The target is a DUF1048 domain-containing protein from Actinomycetes.

Target sequence: MFVTDMIEQKKHFKRYKARKEQLPKPYRKVMDAVERYFWNFASAKGDSVLRLLDDTLDLMEQAAADSTAIRDIVGDDPVEFAEELMRNYPETLWIDKERERLTKTINGIAGDHDDRGPAAR

Starting nanobody, numbered sequentially: QVQLVESGGGSVQAGGSLRLSCAASGYTLFIYAMGWFRQAPGKEREGVAALNVDDGSTYYADSVKGRFTVSLDNAKNTVYLQMNSLKPEDTALYYCAAVLVAIDDYLDPESFDYWGQGTQVTVSA

All structures and outcomes here were computed rather than measured, so every effect on binding is a prediction.

## Variant 1: position 113

Changing the binder's aspartate 113 to serine left the ranking about level with the reference, the best design so far, which here was the starting nanobody. Asp113, in CDR3, had packed against the target's Arg36 and formed a salt bridge with it. Serine hydrogen-bonded to the same arginine, suggesting that the charge was dispensable. The edit was not kept.

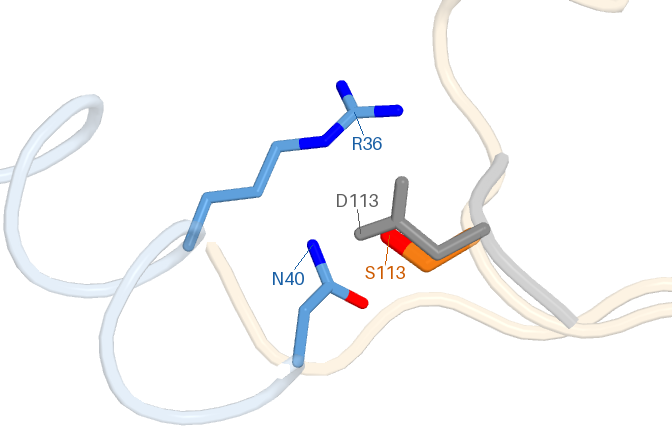
Aspartate 113 to serine beside target Arg36 and Asn40, with the old side chain gray, the new one orange and target residues blue. Dashes in these pictures mark polar contacts in a single prediction; the discussion ignores those that don't recur across predictions.

## Variant 2: position 100

With leucine 100 changed to alanine, the design ranked worse. This CDR3 leucine had rested against the target's Trp39 and hydrogen-bonded to it through the backbone. The variant could not be placed reliably on the target, perhaps because a methyl group covers too little of the tryptophan ring.

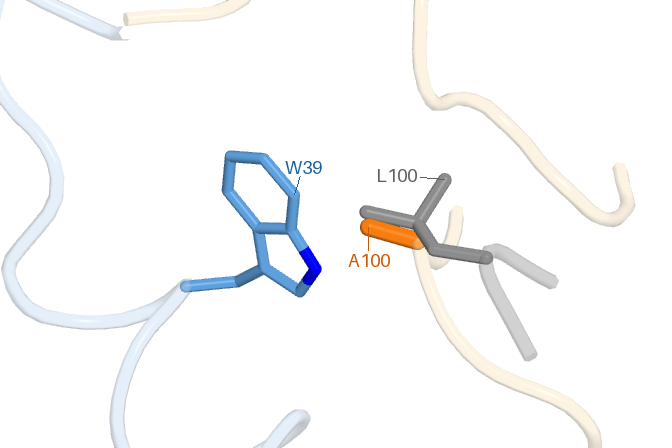
Leucine 100 to alanine, with target Trp39.

## Variant 3: positions 27, 29 and 100

Tyrosine 27 to arginine, leucine 29 to tyrosine and leucine 100 to aspartate together ranked worse. In CDR1, Tyr27 had lain against target Trp39 and the Ala42–Ala44 stretch, hydrogen-bonding to the backbone there, while Leu29 touched target Met6. Charges at 27 and 100 may have suited the surface around Trp39 poorly, but the modelled complex was too uncertain to tell.

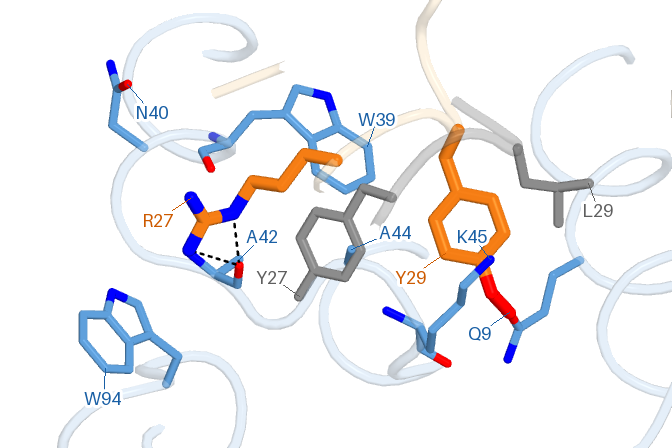
Tyrosine 27 to arginine and leucine 29 to tyrosine, near target Gln9, Trp39 and Ala44.

## Variant 4: positions 30 and 100

Pairing phenylalanine 30 to serine with leucine 100 to phenylalanine gave a worse rank. Phe30, in CDR1, had nestled among the target's Phe13, Trp39, Gly46 and Leu50. Serine would leave much of that hydrophobic patch uncovered, though the bulkier residue at 100 could also have mattered. No dependable binding arrangement emerged.

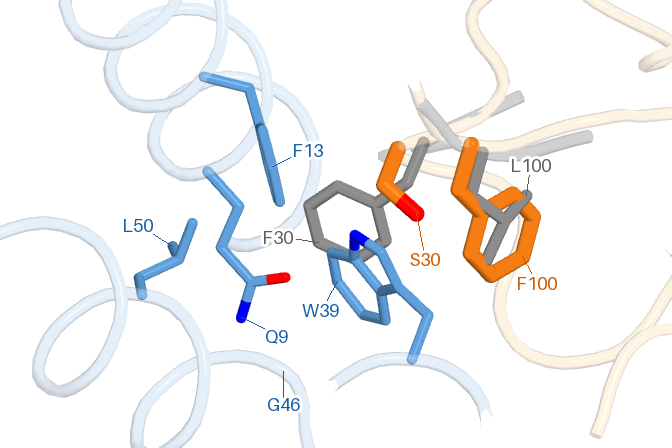
Phenylalanine 30 to serine and leucine 100 to phenylalanine, among target Phe13, Trp39 and Leu50.

## Variant 5: positions 27, 29 and 113

A variant carrying tyrosine 27 to lysine, leucine 29 to arginine and aspartate 113 to glycine ranked worse. It put positive charges where the reference had packed against target Trp39 and Met6, and removed the side chain that paired with target Arg36. Its position on the target was uncertain, and no single edit could be blamed.

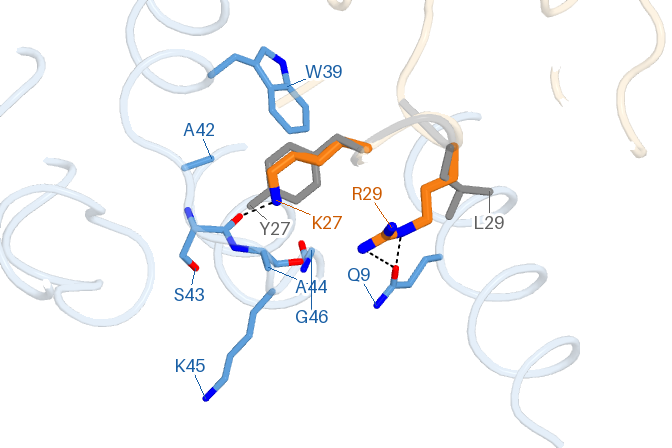
Tyrosine 27 to lysine and leucine 29 to arginine, near target Gln9, Trp39 and the Ala42–Gly46 stretch.

## Variant 6: position 113

Aspartate 113 to glutamate ranked worse. The edit preserved the charge that had paired with target Arg36, yet the prediction gave no trustworthy complex. Since serine had been tolerated, length may have mattered more than charge here.

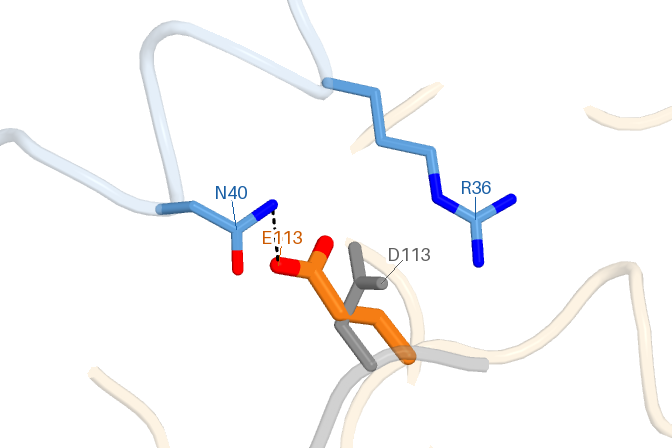
Aspartate 113 to glutamate, beside target Arg36 and Asn40.

## Variant 7: positions 30, 101 and 102

After phenylalanine 30 to aspartate, valine 101 to tyrosine and alanine 102 to aspartate, the design ranked worse and lacked a well-defined placement. In CDR3, Val101 had packed against target Asp32, Glu35 and Arg36, and Ala102 had only grazed target Lys20 and Asp32. Burying a carboxylate in Phe30's hydrophobic site would probably be costly, although the other edits may have contributed.

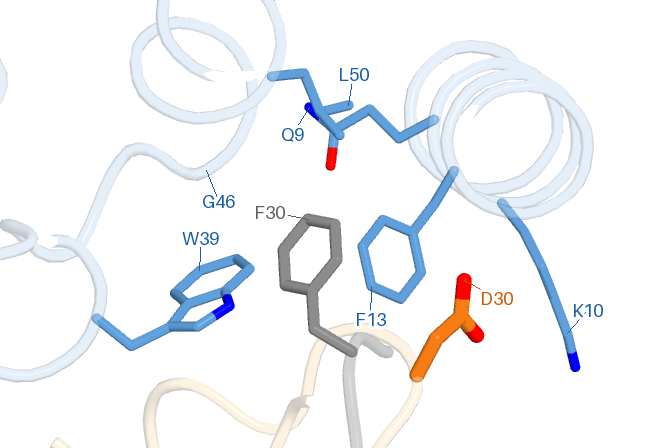
Phenylalanine 30 to aspartate, overlaid on the reference's pose, among target Phe13, Trp39 and Leu50.

## Variant 8: positions 101 and 110

Valine 101 to glutamine, combined with glutamate 110 to aspartate, ranked worse. Compact Val101 had fitted against the target helix bearing Asp32 and Arg36, while Glu110, also in CDR3, bonded to that arginine through its backbone. Either edit might have disturbed the loop's fit, but the model was too unsure to show how.

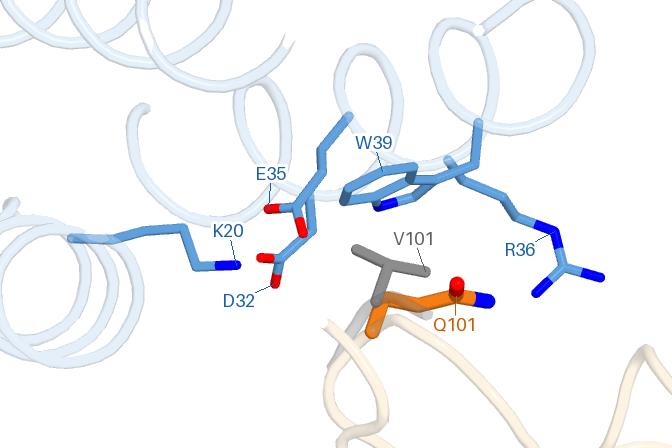
Valine 101 to glutamine, against target Asp32, Glu35 and Arg36.

## Variant 9: position 30

On its own, phenylalanine 30 to leucine ranked worse, with no convincing docked arrangement. Leucine is also hydrophobic, so the site beside target Phe13 and Trp39 appeared to need the size or flat shape of an aromatic ring. That reading also fitted the serine and aspartate variants.

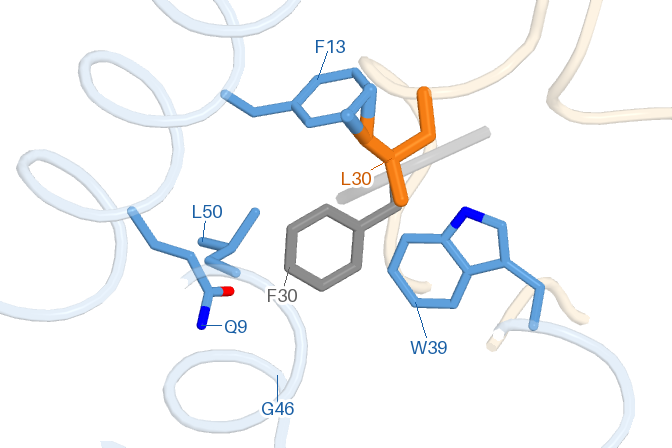
Phenylalanine 30 to leucine, surrounded by target Phe13, Trp39, Gly46 and Leu50.

## Variant 10: positions 100 and 114

Leucine 100 to alanine together with tyrosine 114 to histidine ranked worse. Both original CDR3 residues had engaged target Trp39, Tyr114 by a hydrogen bond to its backbone. The complex was poorly determined, as with Ala100 alone, so little could be learned about the histidine.

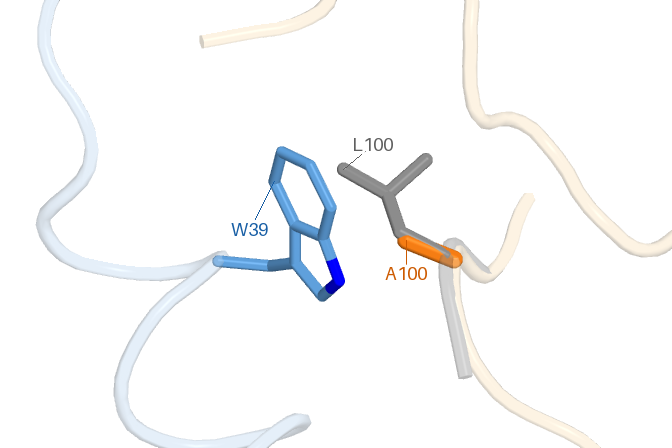
Leucine 100 to alanine, next to target Trp39.

## Variant 11: positions 29, 100 and 102

With leucine 29 to glutamine, leucine 100 to arginine and alanine 102 to serine, the design ranked far better. It became the reference, carrying all three edits forward.

Gln29 kept leucine's contact with target Met6, added packing against Lys10 and hydrogen-bonded to Gln9. Arg100 lost the backbone hydrogen bond to target Trp39 but still lay against it, as a long side chain with a flat tip can. Where alanine had hardly made contact, Ser102 hydrogen-bonded to target Lys20, Glu21 and Asp32.

Elsewhere, binder Tyr27 traded target Ala42 for Gly46, Phe30 reached target Gln9, and Glu110 lost its bond to target Arg36. The new polar contacts plausibly helped, but no edit's share was isolated.

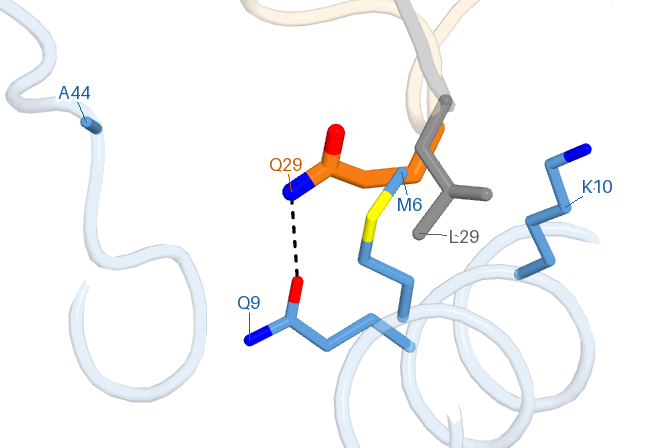
Leucine 29 to glutamine, with target Met6, Gln9 and Lys10.

## Variant 12: positions 100 and 104

Changing arginine 100 to glutamine and aspartate 104 to asparagine made the design rank far worse. Gln100 still touched target Trp39, but neutral Asn104 in CDR3 gave up the salt bridge to target Lys29 and found no lasting partner. Binder Tyr27 also lost touch with target Trp39 and Gly46. The missing charge pair was a plausible cause, though it could not be separated from the edit at 100.

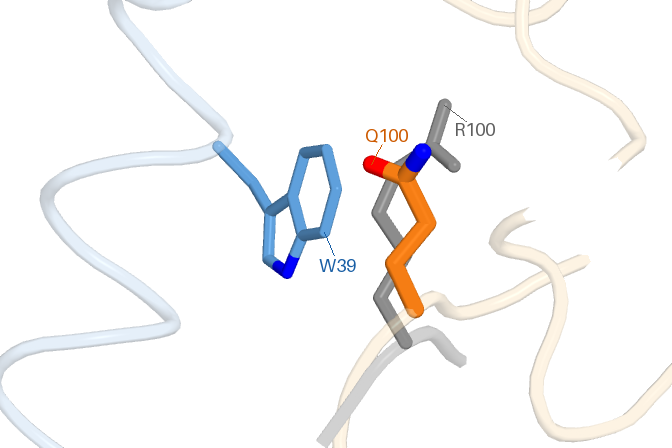
Arginine 100 to glutamine, beside target Trp39.

## Variant 13: positions 27, 101 and 102

The combination of tyrosine 27 to aspartate, valine 101 to glutamine and serine 102 to threonine ranked worse. Asp27 merely brushed target Ala44, without tyrosine's packing or its bonds to the loop backbone. Gln101 lost contact with target Asp32, and Thr102 bonded to target Lys20 and Asp32 but no longer to Glu21. These losses may have added up.

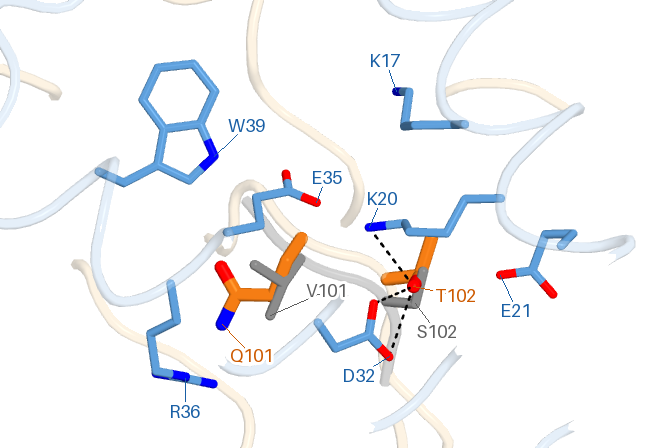
Valine 101 to glutamine and serine 102 to threonine, near target Lys20, Glu21, Asp32 and Arg36.

## Variant 14: position 27

Tyrosine 27 to histidine ranked better and gave the new reference. The smaller ring packed on target Ala44, giving up tyrosine's contacts with Trp39, Ser43 and Gly46. Binder Asn74 replaced Asn77 as the hydrogen-bond partner of target Lys10, and Ser102 lost its bond to target Glu21. These contacts did not explain the gain, but they suggested that tyrosine's broad reach was unnecessary.

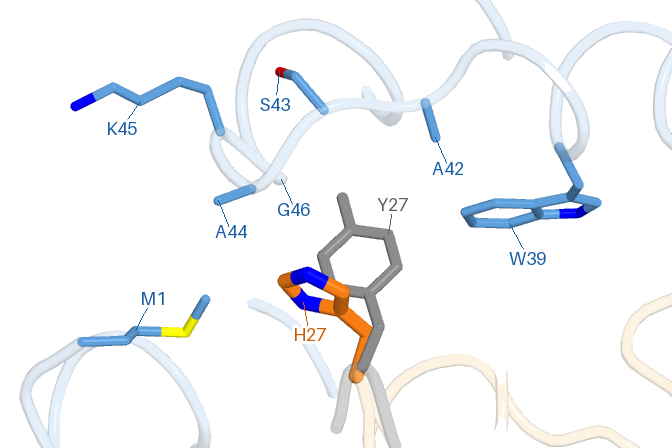
Tyrosine 27 to histidine, by target Trp39 and the Ala42–Gly46 stretch.

## Variant 15: positions 32 and 102

Tyrosine 32 to threonine and serine 102 to glutamine together ranked better, and both were kept. In CDR1, Thr32 hydrogen-bonded to target Lys17, where tyrosine had only packed, while neighbouring Ile31 lost its backbone bond to that lysine. The longer Gln102 let go of target Asp32, packed against Lys17 and Glu21, and hydrogen-bonded to Lys20 and Glu21. Neutral polar groups seemed to suit this mixed-charge surface, though neither edit was tested alone.

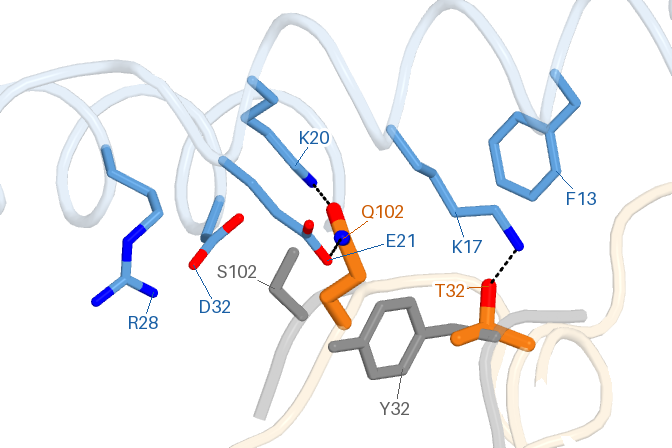
Serine 102 to glutamine and tyrosine 32 to threonine, near target Lys17, Lys20, Glu21 and Asp32.

## What the target wants

Variant 15 was the best design overall, ranking far better than the start with a confidently predicted interface. It carried His27, Gln29, Thr32, Arg100 and Gln102.

Final sequence: QVQLVESGGGSVQAGGSLRLSCAASGHTQFITAMGWFRQAPGKEREGVAALNVDDGSTYYADSVKGRFTVSLDNAKNTVYLQMNSLKPEDTALYYCAAVRVQIDDYLDPESFDYWGQGTQVTVSA

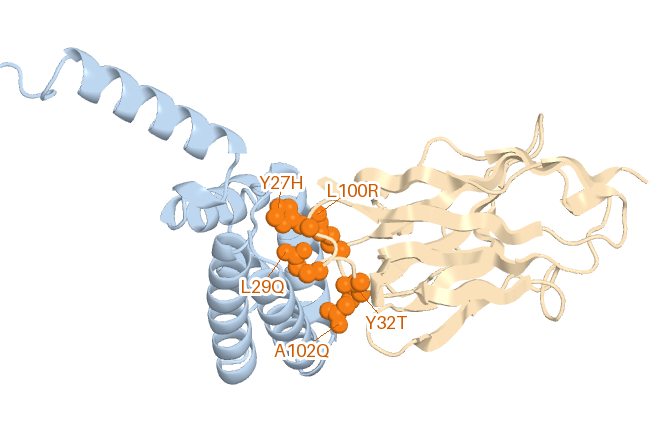
The final complex, with the target pale blue, the binder pale orange and side chains that differ from the start as orange spheres.

The predictions favored a hydrophobic centre with polar surroundings. At the centre, binder Phe30 filled the patch formed by target Phe13, Trp39, Gly46 and Leu50, and a long side chain at 100, arginine in the best design, covered Trp39. Compact Val101 sat against the adjoining target helix, and histidine outranked tyrosine at 27, beside target Ala44.

Around that centre, the best design placed neutral hydrogen-bonding groups at binder positions 29, 32 and 102, facing target Gln9, Lys17, and Lys20 with Glu21, respectively. Binder Asp54, Asp104 and Asp113 paired with target Lys17, Lys29 and Arg36, although serine did about as well at 113 in the starting design.

The clearest things to avoid were leucine at 30, alanine at 100 and glutamate at 113, each of which ranked worse alone. Charged residues at 27, larger ones at 101 and loss of the charge at 104 were also disfavored, but only in combination with other edits.